# Side-chain replacements in a minibinder against a Roadblock/LAMTOR2 protein

The surface this binder covers is mostly helical, a stretch of leucines and valines interspersed with acidic and aromatic residues. It belongs to a Roadblock/LAMTOR2 domain-containing protein from Sorangium.

Target sequence: MKPQQAPTDVPRDAVGRCLEEAAQGSGVRAVALAGEQGTLLGGAGGEEDLALLAALGAGCADRIAGYAELDELVDVVSGGDDFYATRLTVCDRTFYLASIGARIPRQHKVAAELGKILAPVLSA

The 64-residue minibinder meets it with two helices.

Starting sequence: SKKAKLQEIVELSRQVVEKIRKAKDEYSHLERIAMKPYVLKTLIQFYERGELDKGIQFLKDLLQ

Backbone model:
Amino acid sequence: MKPQQAPTDVPRDAVGRCLEEAAQGSGVRAVALAGEQGTLLGGAGGEEDLALLAALGAGCADRIAGYAELDELVDVVSGGDDFYATRLTVCDRTFYLASIGARIPRQHKVAAELGKILAPVLSA
Amino acid sequence: SKKAKLQEIVELSRQVVEKIRKAKDEYSHLERIAMKPYVLKTLIQFYERGELDKGIQFLKDLLQ
């Protein structure tokens, strides 16, 4: 059953170009897409450690077990410091989007474009 | 009460985050951000164990 199609087959360059385009004109200095386990799937930003950024995005946006009464705590701890993290659903799977400088704008459009890039790999 | 303890944890967490933000001379930007998942994971573990008093003490220790 596994591993007929490994997550490591993700087209990293295409993901990176998608995120770079989304970041244009927004003040974003670095952006990374993380898989459910925090693995870097693609990103943009020349001088930042994108793998670390991805892992931090997953760690800060992850609500393991989804405890609603902890939502305020998560918001308080994960916000600020010119660091932004959010959870995205793409092709019915969980991803994390992390950025430095500004939040990525129009995230619903970004998720749709990522869906086009990732669907061939995820649906196989 | 559980709700009162969670409210105290939120307030102390706000203070911890601010203290970490102010530590710019000791840590880089990403190093300060890295404390966020550490604090979250620790507090969530105490919450899952029903040990909110330990979560409160953990945060107070970070503020010392």
């Amino acid at each position: 059953m596994k591993p007929q199609q490994a997550p490591t087959d993700v087209p990293r360059d295409a993901v990176g170009r998608c995120l770079e385009e989304a970041a244009q004109g927004s003040g974003v200095r670095a952006v990374a897409l993380a898989g459910e386990q925090g693995t870097l799937l693609g990103g943009a930003g020349g001088e930042e450690d994108l793998a670390l950024l991805a892992a931090l995005g997953a760690g800060c946006a992850d609500r393991i077990a989804g405890y609603a009464e902890l939502d305020e705590l998560v918001d308080v701890v994960s916000g600020g410091d010119d660091f932004y993290a959010t959870r995205l659903t793409v092709c019915d799977r969980t991803f994390y989007l992390a950025s430095i400088g500004a939040r990525i704008p129009r995230q619903h459009k970004v998720a749709a474009e990522l869906g086009k890039i990732l669907a061939p790999v995820l649906s196989a | 009460s559980k709700k009162a303890k969670l409210q105290e944890i939120v307030e102390l967490s706000r203070q911890v985050v601010e203290k970490i933000r102010k530590a710019k001379d000791e840590y880089s930007h990403l190093e300060r951000i890295a404390m966020k998942p550490y604090v979250l994971k620790t507090l969530i573990q105490f919450y899952e164990r029903g040990e909110l008093d330990k979560g409160i003490q953990f945060l107070k220790d970070l503020l010392q």

All structures and binding outcomes here come from prediction, and none has been measured. Each mutant is made from, and compared with, the working design, meaning the best so far. Replacements are always in the binder, and target residues are labelled as such.

## L6→H and E48→D

Carrying L6→H and E48→D, the binder is predicted to bind far worse than the starting design. In helix 1, L6 rests against target E69, while E48 in helix 2 hydrogen-bonds to target Y67. No reliable complex emerges, perhaps because histidine is too polar or aspartate too short.

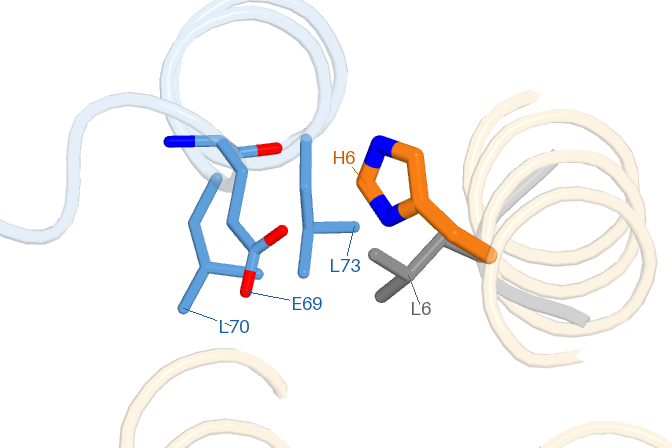
L6→H is overlaid on the earlier pose, with the old side chain gray, the new one orange and target E69, L70 and L73 blue. Only one of the repeated predictions is pictured each time, with dashes for its possible hydrogen bonds; only those that persist from model to model count as bonds in the text.

## P37→N and K41→R

With P37→N and K41→R, predicted affinity increases greatly. P37 touches target L56, G59 and C60, whereas asparagine keeps only C60. K41 has no steady partner, but arginine hydrogen-bonds to the backbone of target G59. That bond may help, as may removing a proline from helix 2. Both replacements enter the working design.

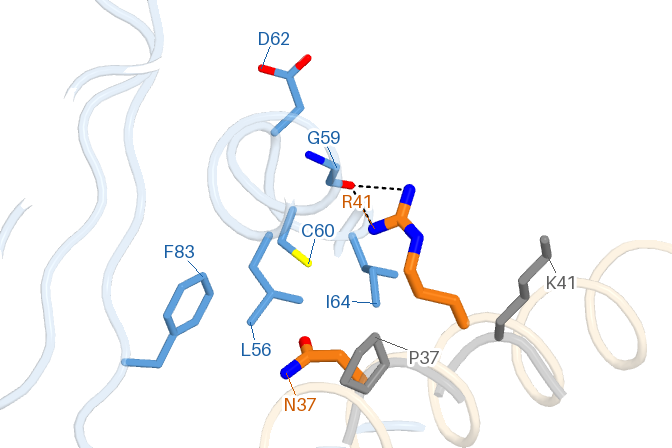
P37→N and K41→R are shown near target L56, G59 and C60.

## I9→G and I33→V

In the presence of I9→G and I33→V, modelled binding appears sharply diminished. I9 contacts target L73, and I33 contacts target F83. The mutant cannot be placed with confidence. Both changes remove nonpolar surface, and glycine may also loosen helix 1.

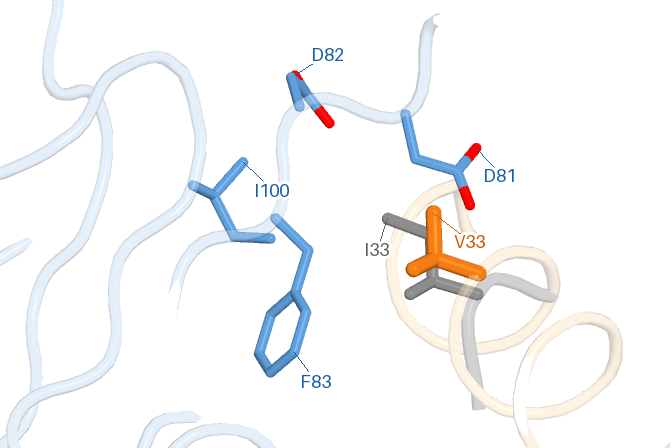
I33→V is overlaid on the earlier pose near target F83 and I100.

## V10→I and L30→V

The V10→I, L30→V mutant is expected to bind about as well as the working design. I10 retains target E72 and L73, and V30 retains target L52, L53 and I100 while adding target E48. These conservative swaps preserve most of the packing, and neither is kept.

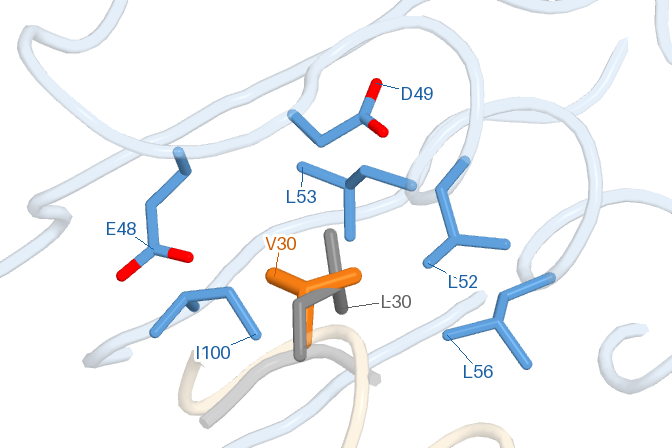
L30→V is shown with target E48, L52, L53 and I100.

## E31→M, N37→R and Y47→W

For the E31→M, N37→R, Y47→W mutant, predicted affinity rises. M31 settles against target L52, which glutamate only grazes. R37 keeps target C60, adds target S78 and F83, and forms a salt bridge with target D81. W47 still covers target Y67, E69 and L70, though tyrosine's hydrogen bond to E69 is lost.

Arginine's long stem and positive tip seem suited to a nonpolar patch beside an acid, but its contribution is not isolated. All three replacements join the working design.

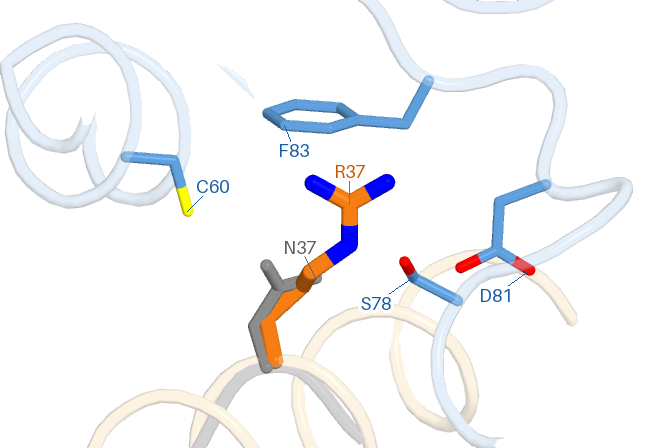
N37→R is shown with target C60, S78, D81 and F83.

## R14→Y and L43→F

Carrying R14→Y and L43→F, the binder is predicted to bind far worse. Y14 keeps arginine's contact with target V76 but loses the salt bridge to target E72. F43, like leucine, meets target L73, yet binder V10 no longer does. Lost charge pairing or crowding could be responsible.

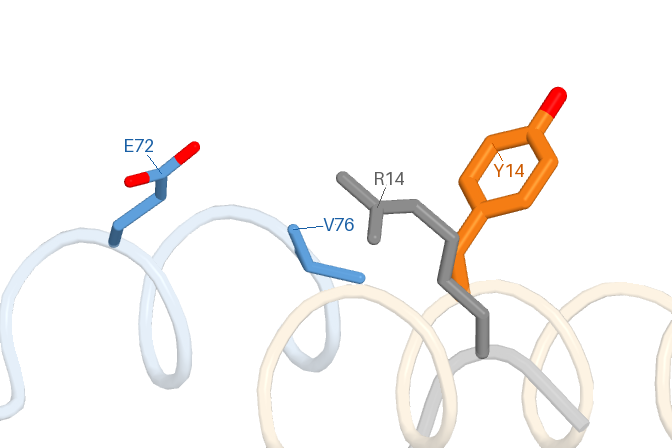
R14→Y is shown beside target E72 and V76.

## V10→Y, S13→M and A34→F

With V10→Y, S13→M and A34→F, computed affinity decreases steeply. Beforehand, V10 contacts target E72 and L73, S13 skims the same target helix, and A34 lies against target L56. No dependable arrangement is found, suggesting too little room for at least one larger side chain.

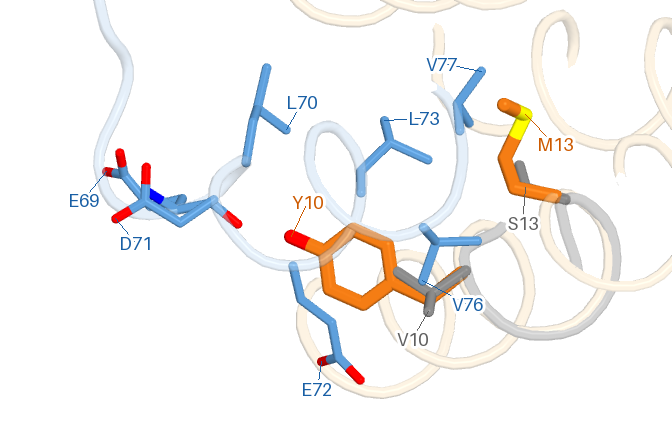
V10→Y and S13→M are overlaid on the earlier pose near target E72, L73, V76 and V77.

## L30→P, I44→Y and W47→E

In the presence of L30→P, I44→Y and W47→E, predicted binding is greatly diminished. L30 nestles among target D49, L52, L53, L56 and I100. W47 covers target Y67, E69 and L70, while I44 only brushes that region. The mutant's placement is uncertain, but proline may distort helix 2 and glutamate may repel target E69.

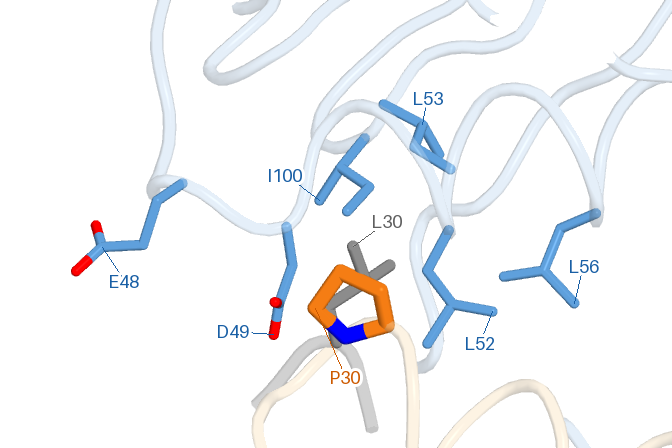
L30→P is shown with target L52, L53, L56 and I100.

## Q7→S and L43→E

The Q7→S, L43→E mutant is expected to be much less able to bind, and it yields no convincing complex. Q7 hardly reaches target E72, whereas L43 presses on target L73. A charge in that hydrophobic contact is the likelier cause.

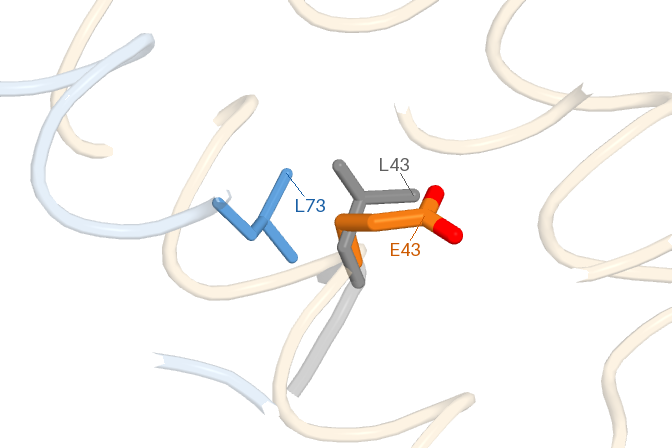
L43→E is overlaid on the earlier pose beside target L73.

## V10→W, V17→F and I44→L

For the V10→W, V17→F, I44→L mutant, predicted affinity falls sharply. V10 sits against target E72 and L73, and V17 against target V77, while I44 makes only glancing contact. No trustworthy pose results, possibly because the aromatic rings hold helix 1 away from the target.

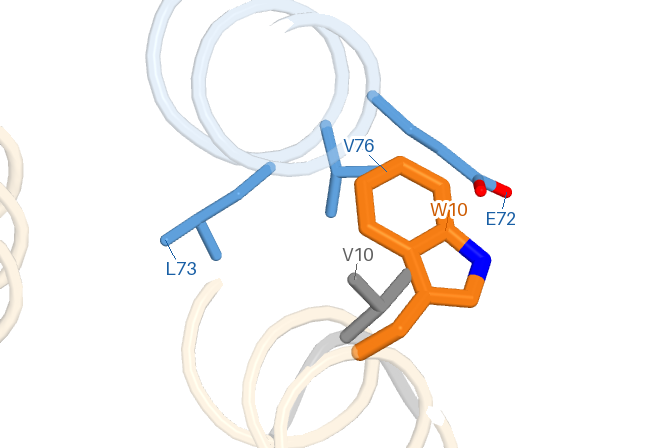
V10→W is overlaid on the earlier pose near target E72, L73 and V76.

## V17→A, A34→M and L43→S

Carrying V17→A, A34→M and L43→S, the binder is modelled as binding far worse, with no clear docking position. The original residues meet target V77, L56 and L73, respectively. Alanine and serine may leave gaps, while methionine may overfill its site.

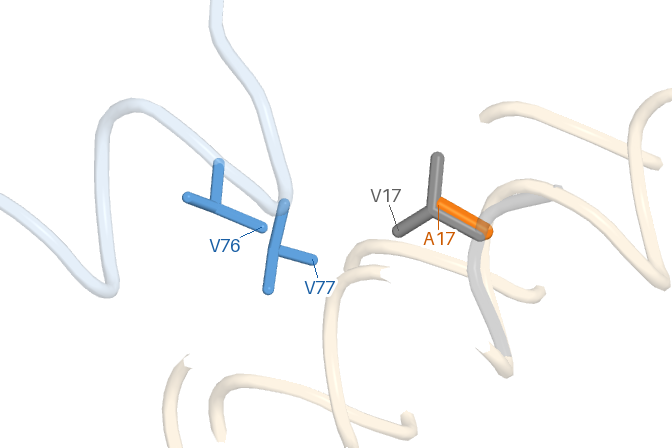
V17→A is overlaid on the earlier pose near target V76 and V77.

## L30→V, R37→D and W47→Y

With L30→V, R37→D and W47→Y, predicted affinity decreases. V30 loses target D49 and L56. D37 trades the salt bridge with target D81 for one with target R63, and gives up target S78 and F83 while gaining L56. Y47 regains its hydrogen bond to target E69. Since V30 and Y47 are tolerated in earlier designs, suspicion falls mainly on aspartate.

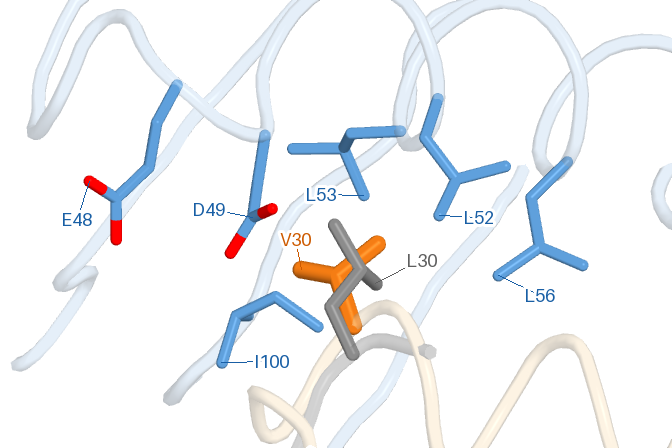
L30→V is shown with target D49, L52, L53, L56 and I100.

## V17→L and A34→I

In the presence of V17→L and A34→I, computed binding appears much diminished. V17 faces target V77, and A34 faces target L56. Both replacements remain hydrophobic, yet no reliable complex forms, which hints at a tight limit on size or shape at one or both sites.

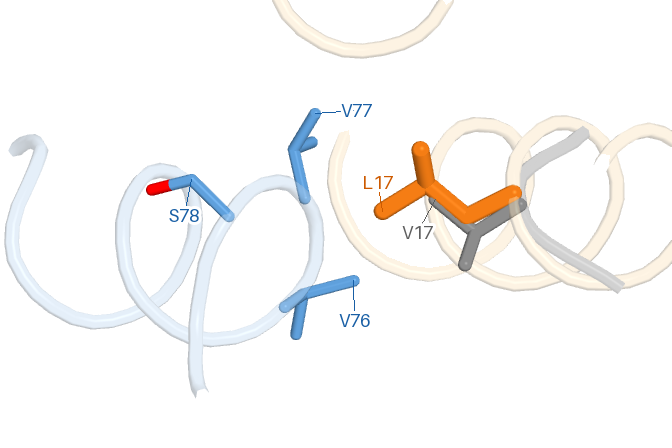
V17→L is overlaid on the earlier pose near target V76, V77 and S78.

## R14→L, L40→I and E48→F

The R14→L, L40→I, E48→F mutant is expected to be far less able to bind, and its position is unresolved. Leucine cannot supply R14's salt bridge to target E72, nor phenylalanine E48's hydrogen bond to target Y67. Isoleucine's branching may also disturb the fit L40 has against target L73, V74 and V77.

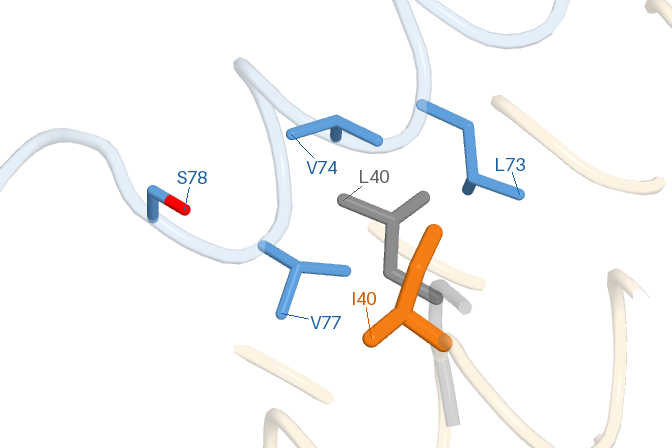
L40→I is shown with target L73, V74 and V77.

## L6→F and V17→T

For the L6→F, V17→T mutant, predicted affinity stays roughly level. L6 contacts target E69 and L70, whereas F6 contacts target L70 and L73. T17, close to valine in size but more polar, only grazes target V77. A gain may offset a loss, and neither replacement is kept.

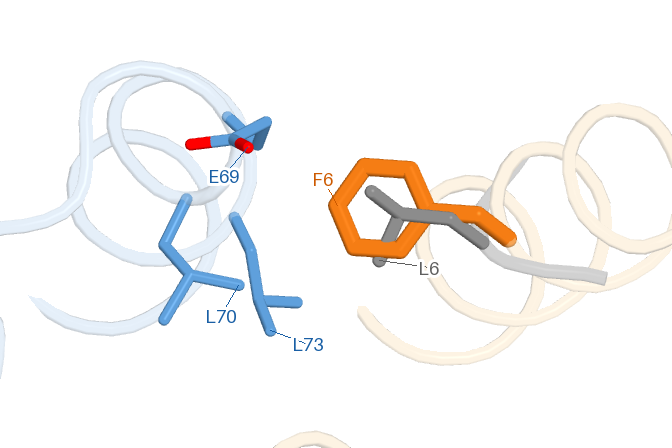
L6→F is shown with target E69, L70 and L73.

## R37→M, L40→M and W47→K

Carrying R37→M, L40→M and W47→K, the binder is predicted to bind far worse. M37 touches target L56 and C60 but forfeits the salt bridge to target D81. M40 loses target L73, and K47 retains only target L70. The interface probably suffers from thinning at several points along helix 2.

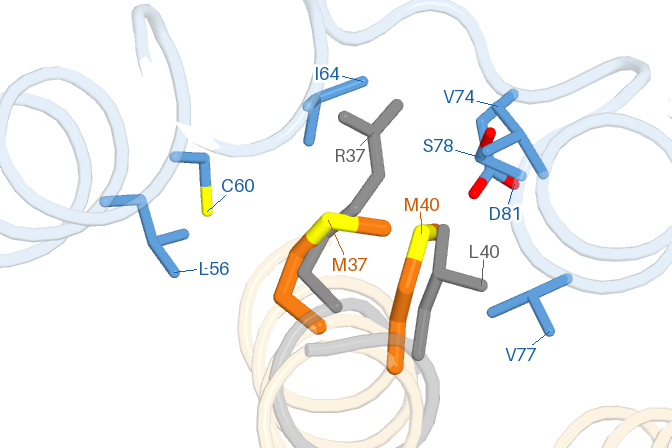
R37→M and L40→M are shown with target L56, C60, V74, V77 and D81.

## I33→K and A34→F

With I33→K and A34→F, modelled affinity decreases greatly, and no credible pose remains. I33 normally meets target F83, and A34 meets target L56. Lysine brings charge to a nonpolar contact, and phenylalanine may be too bulky. Every mutant enlarging A34 fares badly, though each carries other changes too.

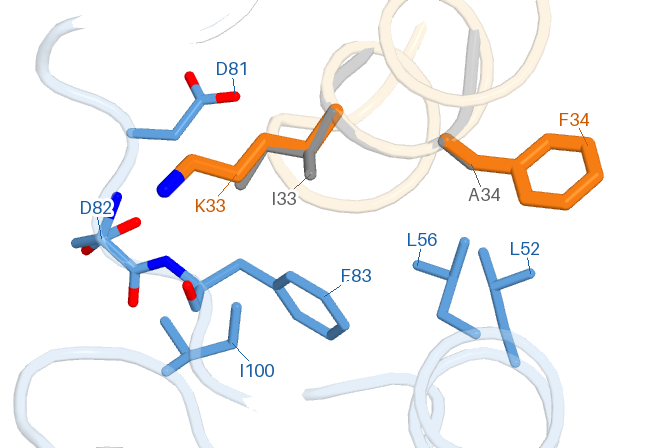
I33→K and A34→F are overlaid on the earlier pose near target L56 and F83.

## What this target wants from a binder

The best design carries E31→M, P37→R, K41→R and Y47→W. It is predicted to bind far better than the start, with a confidently modelled interface.

Final sequence: SKKAKLQEIVELSRQVVEKIRKAKDEYSHLMRIAMKRYVLRTLIQFWERGELDKGIQFLKDLLQ

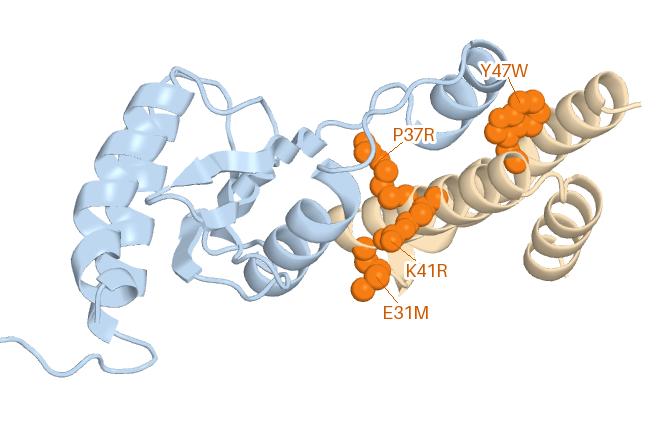
The final complex shows the target in pale blue and the binder in pale orange, with side chains that differ from the start as orange spheres.

The predictions favor a closely fitted hydrophobic core. Binder I9, V10, V17, L40 and L43 supply aliphatic side chains to the target helix bearing L73 and V77. Binder L30, M31, I33 and a small A34 cover the patch around target L52, L56 and F83, and an aromatic residue at binder position 47 covers target Y67 and L70.

Around that core, they favor complementary polar groups: binder R14 with target E72, binder K36 and R37 with target D81, and binder E48 with target Y67. Binder R41 may help, although its initial backbone hydrogen bond is not among the final contacts.

They disfavor proline in helix 2, aromatic bulk at binder position 10, enlargement at 17 or 34, charged or very small residues in place of the core leucines and isoleucines, and loss of the salt bridges at 14 and 37. Because every mutant combines replacements, each preference for a single position remains an inference.